# Substitutions in an antibody Fv modelled against a DUF6922 protein

The target was a DUF6922 domain-containing protein from Bacteroidota, possibly a single domain of it: MKNKDENSKKDIQEEKLSPDISLLRSAVFWDTDINKIDWQKQKRAVIQRVFERGNDFERDVITHFYGSETINRILNEL

The starting antibody Fv had these heavy-chain and light-chain sequences: VH: EVQLVESGGGLVQPGGSLRLSCAASGFSLNDYYMHWVRQAPGKGLEWVAVVLVILGLTNYADSVKGRFTISADTSKNTAYLQMNSLRAEDTAVYYCSRRDRYSDTGLDYWGQGTLVTVSS VL: DIQMTQSPSSLSASVGDRVTITCRASQDIGDDLAWYQQKPGKAPKLLIYSASTLQSGVPSRFSGSRSGTDFTLTISSLQPEDFATYYCQQYLYGSRVYTFGQGTKVEIK

Folding the sequences together gives this model.
């Protein structure tokens, strides 16, 4: 009955509201304030923009944020 | 001045393990993708693995997936290749190399290579 | 998987000759192709990236071009120091692999 799981670490999940925007050039989002993007509601537009105008590193940044499955699904729908 | 120095190669029996090191100087690993590329004696170049150091993102050639692990330690400015379950066909010179994360260059700097021999 | 097919596997040419080496990608890779030179006992050296961009410090006799999935490395006037093996490599984003061609050995006749 002792809390035998007291030393269990809670799983730390990647629960970010945005990618590390310091790694994304503002020129990719020239027509938008990058600090005001809703990264969840606007994910389709973000993914399209970064894959059209970003470099390979920026593509990796948002792929790390959204996950490969989401990226692939959205790019196939374009 | 940019330098990449590989070490850790040697003779190992099939099924054995080795860890290769790639010590970098003159640049920060965080600004680069780091690669391992190998060349079997008398053969061509074969890409092995990549890590995007700042994000820890990796990928591997199918021939090594599940057996090899690429990693980096930014505090030592060093990349590693952990090679497990080694096979005779892994015998090669192993090069580390880099690619600038800010531009679409190729592998713009290569180390001297370190020889791995997997033999009974 | 993206396959890179180089031709020829080897060639002999005289100093001063124009030499062309081709590399064909099995699918569209855009301009995401690099060329490397490797001399015996040495690490490879980057010559060209993005299909046609000359790396700093590389002599201007080297050039690269693309037509669809066919890529060409040209040495406009072969020099004795150009005896080497040449490799192409694709680095298409999304492939997550960085496939080399099998190489072309250039011998000075």
């Amino acid at each position: 009955m002792k809390n035998k799981d007291e030393n269990s670490k809670k799983d730390i999940q990647e629960e970010k509201l945005s990618p590390d925007i310091s790694l994304l050039r503002s020129a990719v989002f020239w027509d938008t304030d990058i600090n005001k993007i809703d990264w969840q509601k606007q994910k389709r537009a973000v993914i399209q923009r970064v894959f059209e105008r970003g470099n390979d590193f920026e593509r990796d940044v948002i792929t790390h944020f959204y996950g490969s499955e989401t990226i692939n699904r959205i790019l196939n729908e374009l | 001045e940019v330098q990449l120095v590989e070490s850790g190669g040697g003779l190992v029996q099939p099924g054995g393990s080795l860890r290769l090191s790639c010590a970098a100087s003159g640049f920060s690993l965080n600004d680069y993708y780091m690669h391992w590329v190998r060349q079997a004696p008398g053969k061509g170049l074969e890409w092995v693995a990549v890590v995007l150091v700042i994000l820890g993102l990796t990928n591997y050639a199918d021939s090594v997936k599940g057996r090899f692990t690429i990693s980096a330690d930014t505090s030592k400015n060093t990349a590693y290749l952990q090679m497990n379950s080694l096979r005779a066909e892994d015998t090669a010179v192993y090069y580390c190399s880099r690619r600038d994360r800010y531009s679409d260059t190729g592998l713009d700097y290569w180390g001297q290579g370190t020889l791995v021999t997997v033999s009974s | 998987d993206i396959q890179m097919t180089q031709s020829p596997s080897s060639l002999s040419a005289s100093v001063g000759d124009r030499v062309t080496i081709t590399c064909r990608a099995s699918q569209d890779i855009g301009d995401d192709l690099a060329w490397y030179q490797q001399k015996p006992g040495k690490a490879p050296k980057l010559l060209i990236y993005s299909a046609s961009t000359l790396q700093s410090g590389v002599p201007s006799r080297f050039s690269g071009s693309r037509s669809g999935t066919d890529f060409t490395l040209t040495i406009s006037s072969l020099q004795p120091e150009d005896f080497a093996t040449y490799y192409c490599q694709q680095y298409l984003y999304g492939s997550r692999v960085y496939t080399f061609g099998q190489g072309t050995k250039v011998e000075i006749k």

The target site was mostly helical. It combined hydrophobic residues (Leu23, Phe51, Phe57, Val61, Ile71, Leu75) with acidic Asp56 and Asp60, basic Arg59, polar Thr63 and His64, and a loop residue, Asn55. The antibody met it through all three heavy-chain CDRs and light-chain CDR-L3. Numbering is sequential along each chain, and each variant was compared with its parent, the best design up to that point.

All structures and binding effects described here were computed, and experiments might show something different.

## 1. Light-chain Leu92Trp + Ser95Asp

Neither of these CDR-L3 residues touched the target consistently. Predicted affinity was essentially unchanged, and the starting design remained the parent. The new side chains also made no lasting contact, which probably explains why added bulk and charge mattered so little.

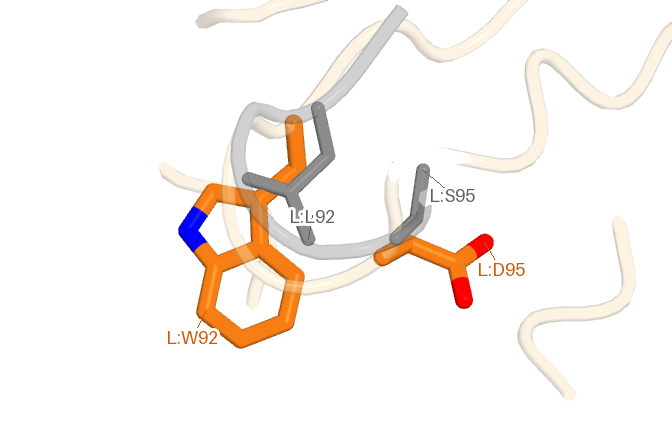
Light-chain Leu92Trp + Ser95Asp, with old side chains in gray and new ones in orange; target residues, blue in these close-ups, are too distant to appear here. Only one of the repeated predictions is pictured each time, with dashes for its possible hydrogen bonds; the discussion ignores those that don't recur across predictions.

## 2. Heavy-chain Arg99Ile + Asp104Tyr

In CDR-H3, Arg99 formed a salt bridge with target Asp56, while Asp104 placed a like charge near it. The variant had lower predicted affinity and was dropped. Its pose was uncertain, but isoleucine cannot form a salt bridge, and that loss may have outweighed any relief of repulsion.

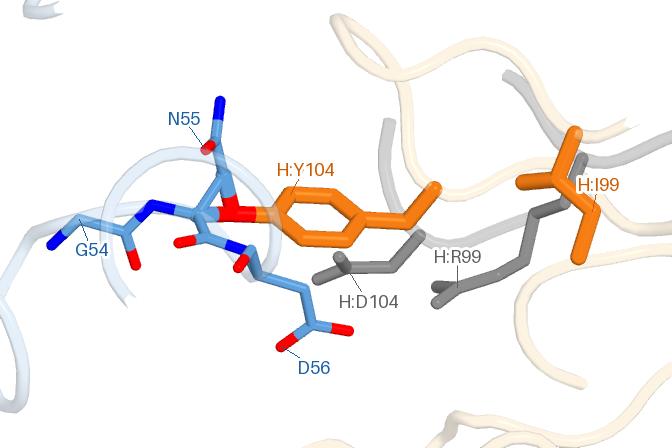
Heavy-chain Arg99Ile + Asp104Tyr beside target Gly54, Asn55 and Asp56.

## 3. Heavy-chain Leu52Phe + Arg101Leu

Leu52 in CDR-H2 lay against target Phe57 and Asp60, and Arg101 in CDR-H3 also rested on Phe57. Predicted affinity fell sharply, so the parent was kept. No reliable pose emerged. A rigid ring may have crowded position 52, or leucine may have lacked the reach and charge with which arginine can engage an aromatic face.

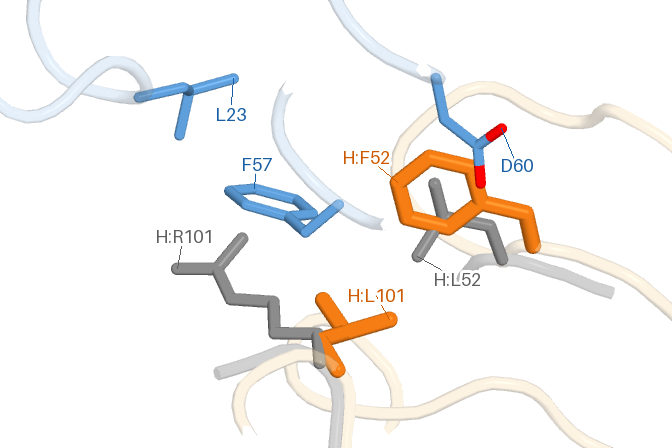
Heavy-chain Leu52Phe + Arg101Leu with target Leu23, Phe57 and Asp60.

## 4. Heavy-chain Leu55Glu + Arg101Tyr

Leu55 in CDR-H2 contacted target Val61 and His64, and Arg101 contacted target Phe57. This pair was discarded with much lower predicted affinity. The complex could not be modelled with confidence. Glutamate would bring charge to a hydrophobic contact near target Asp60, although losing the arginine could equally have been responsible.

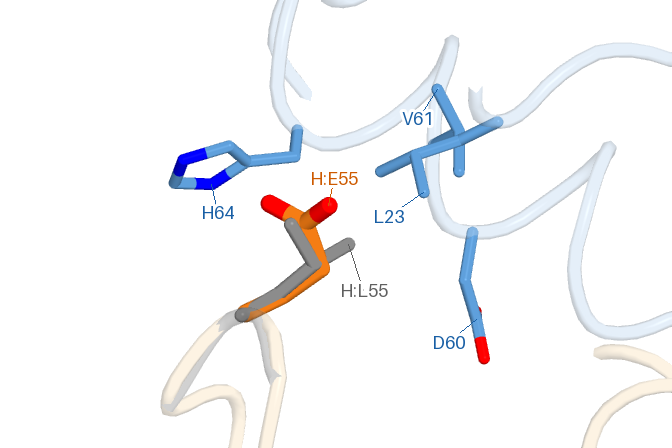
Heavy-chain Leu55Glu, superimposed on the parent's pose, with target Leu23, Asp60, Val61 and His64.

## 5. Heavy-chain Thr105Val + light-chain Arg96Lys

Heavy-chain Thr105 had no persistent target contact, whereas light-chain Arg96 formed a salt bridge with target Asp60. Predicted affinity stayed about level, and neither substitution was adopted. Neither new residue held a contact, so the salt bridge appeared dispensable, at least while a positive charge remained there.

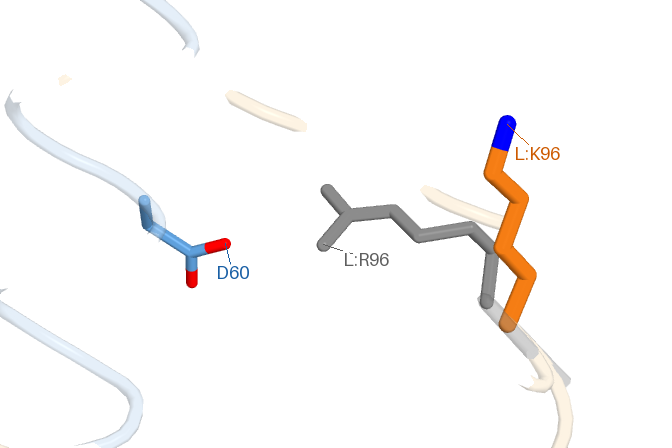
Light-chain Arg96Lys near target Asp60.

## 6. Heavy-chain Asp104Thr + light-chain Tyr93Val

Heavy-chain Asp104 sat near target Asp56. Light-chain Tyr93 spanned target Phe51, Asp56, Arg59 and Asp60, hydrogen-bonding to Asp60, Thr63 and the backbone of Arg59 and Asp60. The variant was set aside because its predicted affinity was lower. Its pose was unresolved, but valine is probably too short to cover that surface and has no hydrogen-bonding group. The effect of Asp104Thr could not be separated.

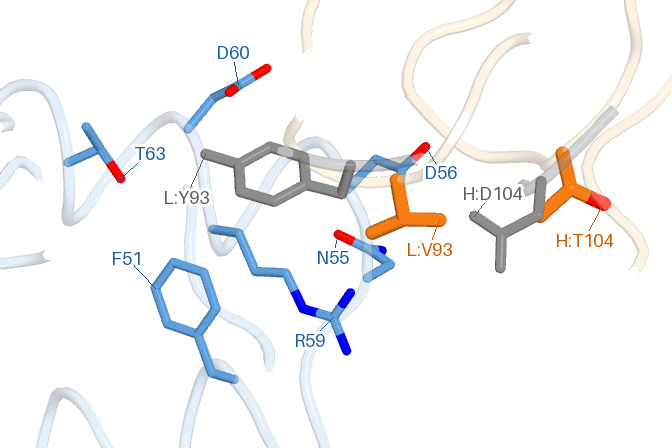
Heavy-chain Asp104Thr + light-chain Tyr93Val with target Phe51, Asn55, Asp56, Arg59, Asp60 and Thr63.

## 7. Heavy-chain Leu52Ile + light-chain Gly94Gln

Heavy-chain Leu52 touched target Phe57 and Asp60, while light-chain Gly94 had no regular partner. Predicted affinity rose, and this variant became the parent. Ile52 kept the same contacts, and nearby heavy-chain Leu55 now reached Phe57 and Asp60 too. The branching of isoleucine may have settled CDR-H2 against the helix. Gln94 made no lasting contact, but replacing a flexible glycine could also have helped.

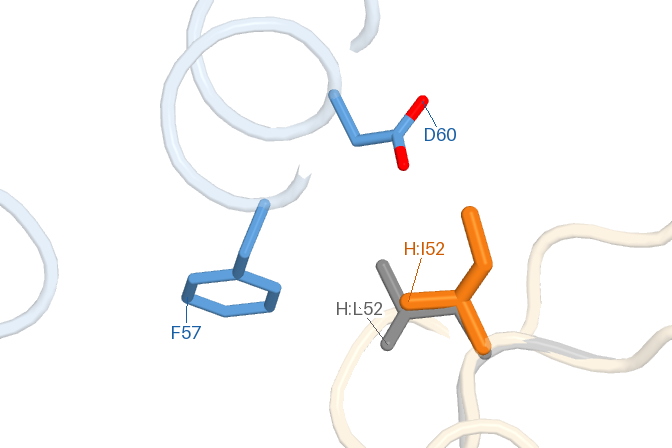
Heavy-chain Leu52Ile beside target Phe57 and Asp60.

## 8. Light-chain Tyr93Thr + Arg96Tyr

In the new parent, Tyr93 still covered target Phe51, Asp56, Arg59 and Asp60, with hydrogen bonds to Asp60 and Thr63, while Arg96 only grazed Asp60. Predicted affinity was lower, and the parent stood.

Thr93 touched only Asp60. Tyr96 lay against target Asp60 and Thr63 and bonded to the Asp60 backbone, but apparently could not make up for the missing ring at 93. Heavy-chain Tyr33 also lost a hydrogen bond to the target Phe57 backbone, and light-chain Asp32 came near the like-charged target Asp56.

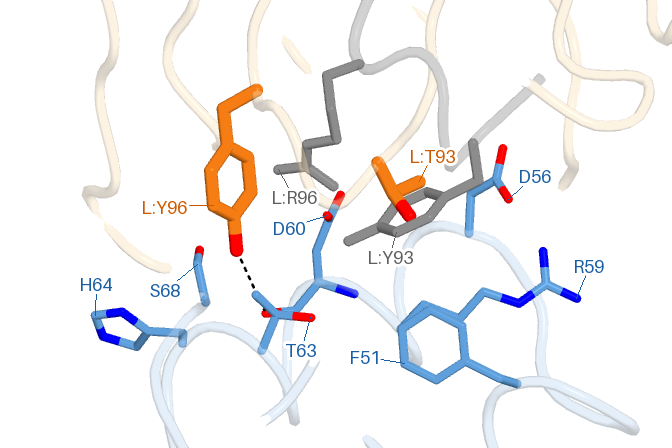
Light-chain Tyr93Thr + Arg96Tyr with target residues including Phe51, Asp56, Arg59, Asp60 and Thr63.

## 9. Heavy-chain Arg101Phe + light-chain Tyr93Ala

These substitutions replaced the heavy-chain arginine on target Phe57 and the light-chain tyrosine stretching from target Phe51 to Thr63. A large drop in predicted affinity ruled the variant out. No dependable pose was obtained. Alanine would leave the tyrosine's surface bare, and Arg101 had again been removed in a steep decline, though never by itself.

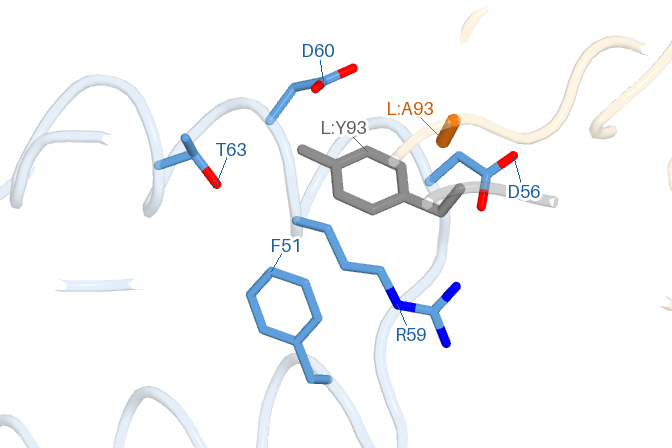
Light-chain Tyr93Ala with target Phe51, Asp56, Arg59, Asp60 and Thr63.

## 10. Heavy-chain Leu57Ile + Tyr102Arg

Leu57 in CDR-H2 rested against target His64, and Tyr102 in CDR-H3 made a backbone hydrogen bond to target Asn55. With predicted affinity about the same, the parent was retained. Both contacts survived, plausibly because isoleucine resembles leucine and a backbone bond needs no particular side chain.

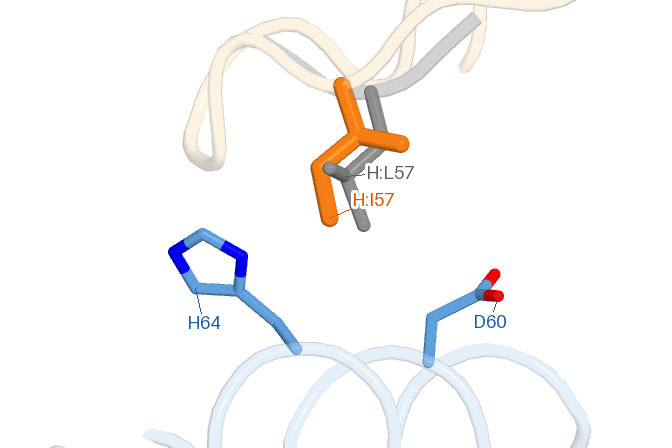
Heavy-chain Leu57Ile near target Asp60 and His64.

## 11. Light-chain Leu92Trp + Tyr93Trp

Leu92 had no stable target contact, while Tyr93 held its broad patch around target Arg59 and Asp60. The variant showed higher predicted affinity and replaced the parent.

Trp93 retained contact with target Phe51, Asp56, Arg59 and Asp60 and extended onto Thr63 and Ile71. It lost the hydrogen bond to Thr63 but kept one to Asp60. The larger indole ring, which can still donate a hydrogen bond, was the likelier source of the gain, since Trp92 stayed off the target and had been part of a neutral pair in variant 1.

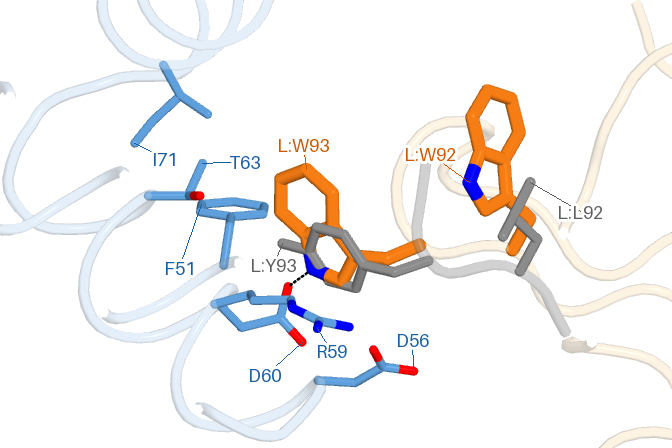
Light-chain Leu92Trp + Tyr93Trp with target Phe51, Asp56, Arg59, Asp60, Thr63 and Ile71.

## 12. Heavy-chain Ile52Ala + Leu55Val

Both residues lay against target Phe57 and Asp60, and Leu55 also reached Val61. Predicted affinity was far lower, and the pair was rejected. Ala52 merely brushed Asp60, while Val55 touched Phe57 and His64 but left Asp60 and Val61. Heavy-chain Leu57 shifted from target His64 to Asp60, and the bond to target Asn55 disappeared. The smaller side chains probably underfilled the interface and let it shift.

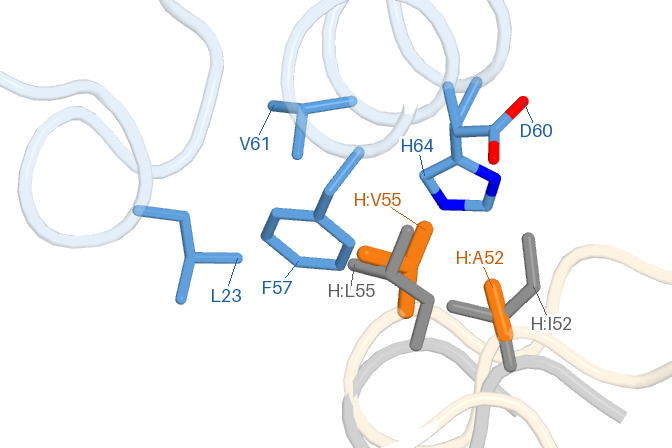
Heavy-chain Ile52Ala + Leu55Val with target Leu23, Phe57, Asp60, Val61 and His64.

## 13. Heavy-chain Leu57Met + Ser103Thr

Leu57 touched only target His64, and Ser103 in CDR-H3 had no consistent contact. Both substitutions were carried forward, as predicted affinity was higher. Met57 reached target Asp60 and Thr63 as well as His64, and heavy-chain Leu55 gained contact with His64. Methionine's long, flexible chain may follow this helix better than branched leucine or isoleucine. Thr103 remained off the target, though an indirect contribution was not excluded.

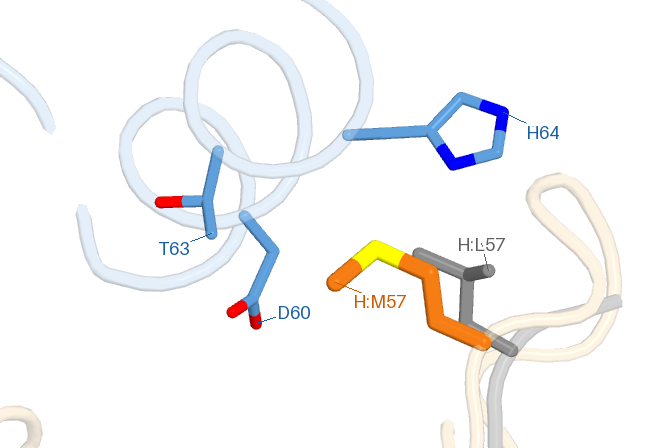
Heavy-chain Leu57Met with target Asp60, Thr63 and His64.

## 14. Heavy-chain Ile54Leu + Leu55Ile

Ile54 contacted target Phe57, and Leu55 now covered target Phe57, Asp60, Val61 and His64. Exchanging the isomers lowered predicted affinity, leaving the parent in place. Leu54 met target Leu23 instead of Phe57, and Ile55 kept only Asp60 and His64. Both thus lost Phe57, suggesting that shape mattered here as well as hydrophobicity.

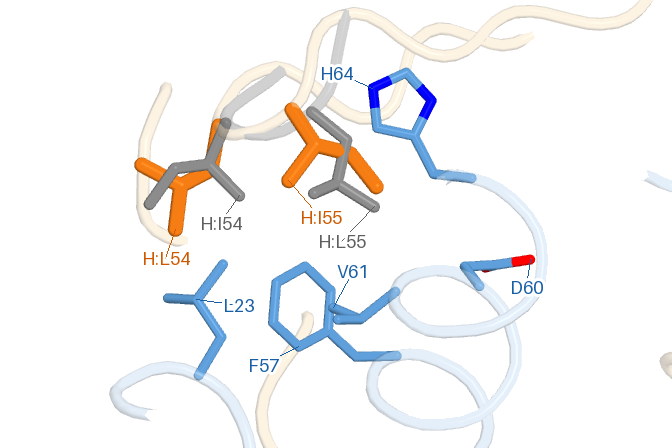
Heavy-chain Ile54Leu + Leu55Ile with target Leu23, Phe57, Asp60, Val61 and His64.

## 15. Heavy-chain Leu55Met + light-chain Trp93Asp

Heavy-chain Leu55 lay along the target helix from Phe57 to His64, and light-chain Trp93 covered the patch including target Phe51, Asp60 and Ile71. Much lower predicted affinity eliminated this variant. Its binding geometry was uncertain. Aspartate would remove the ring and put negative charge near target Asp56 and Asp60, a likely penalty that left methionine's own effect unknown.

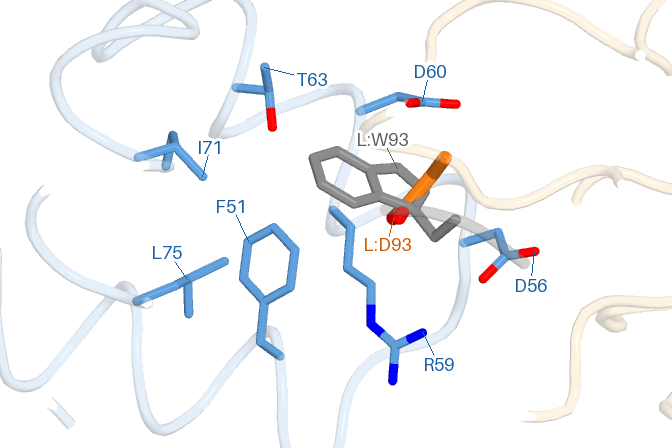
Light-chain Trp93Asp with target residues including Phe51, Asp56, Arg59, Asp60 and Ile71.

## 16. Heavy-chain Tyr33Arg + light-chain Tyr91Phe

Heavy-chain Tyr33 in CDR-H1 rested on target Phe57 and hydrogen-bonded to its backbone and to Asp60. Light-chain Tyr91 only skimmed target Asp56. Predicted affinity dropped steeply, and the variant was not kept. Phe91 behaved like its predecessor, but Arg33 made only marginal contact with Asp56, Phe57 and Asp60. Positive charge near the aspartates apparently could not replace a well-placed ring and hydroxyl.

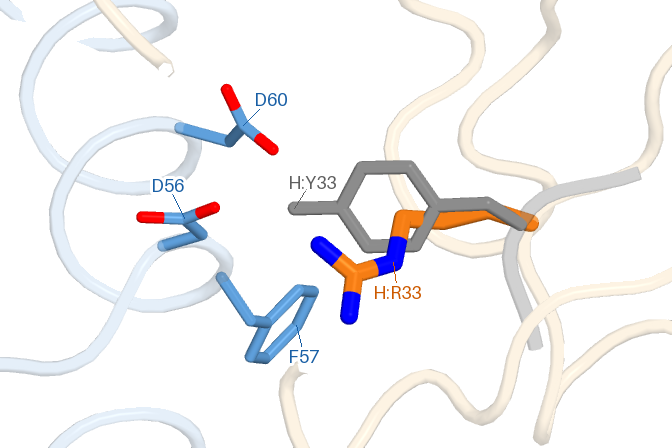
Heavy-chain Tyr33Arg with target Asp56, Phe57 and Asp60.

## 17. Heavy-chain Ile54Lys + Leu55Gln

Ile54 lay on target Phe57, which Leu55 contacted along with Asp60, Val61 and His64. The parent was retained, since predicted affinity was much lower.

Lys54 touched target Leu23 and Phe57. Gln55 kept Val61 and His64 and bonded to the Asp60 backbone, but lost Phe57. Heavy-chain Asp104 gained a salt bridge with target Arg59, while heavy-chain Met57 and light-chain Arg96 lost their interactions with Asp60. The new polar bonds probably did not repay the cost of placing polar groups against a hydrophobic surface.

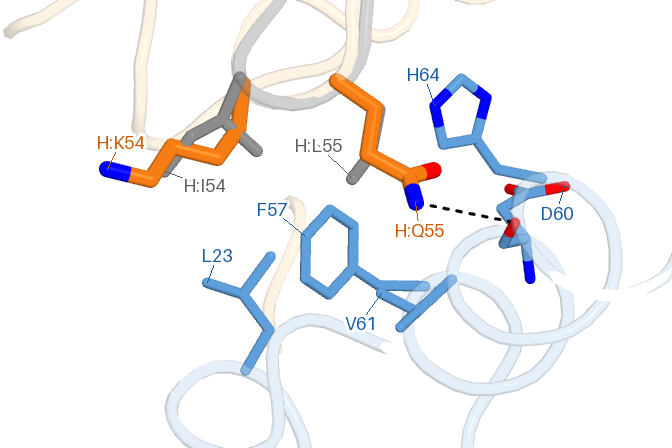
Heavy-chain Ile54Lys + Leu55Gln, with the parent superimposed on the variant's pose, near target Leu23, Phe57, Asp60, Val61 and His64.

## The final design and the preferences of the site

Variant 13 was the best design overall: VH: EVQLVESGGGLVQPGGSLRLSCAASGFSLNDYYMHWVRQAPGKGLEWVAVVIVILGMTNYADSVKGRFTISADTSKNTAYLQMNSLRAEDTAVYYCSRRDRYTDTGLDYWGQGTLVTVSS VL: DIQMTQSPSSLSASVGDRVTITCRASQDIGDDLAWYQQKPGKAPKLLIYSASTLQSGVPSRFSGSRSGTDFTLTISSLQPEDFATYYCQQYWWQSRVYTFGQGTKVEIK

It carried heavy-chain Leu52Ile + Leu57Met + Ser103Thr and light-chain Leu92Trp + Tyr93Trp + Gly94Gln. Its predicted affinity was far higher than that of the starting design, and its interface was modelled with confidence.

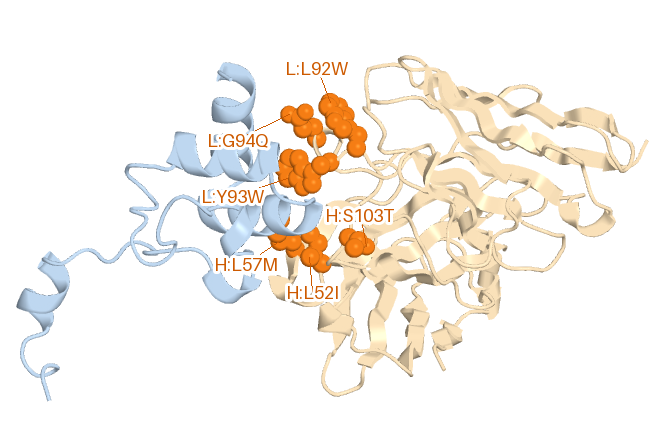
The final complex, with the target in pale blue, the antibody in pale orange and side chains that differ from the start as orange spheres.

Because substitutions came in pairs, preferences at single positions remain inferences. The predictions favored close packing around target Phe57 and Asp60, supported by hydrogen bonds to Asp60. Light-chain position 93 called for a large aromatic donor, preferably tryptophan, which reached from target Phe51 to Ile71. Heavy-chain position 33 favored tyrosine over arginine. CDR-H2 suited hydrophobic side chains of specific shape: Ile52, Ile54, Leu55 and Met57. Heavy-chain Arg99, paired with target Asp56, and Arg101, against target Phe57, appeared worth preserving, whereas light-chain Arg96 and the side chain of heavy-chain Tyr102 were more forgiving.

The predictions argued against small or acidic residues at light-chain 93, against alanine or phenylalanine at heavy-chain 52, and against shortening, rebranching or adding polarity at heavy-chain 54 and 55.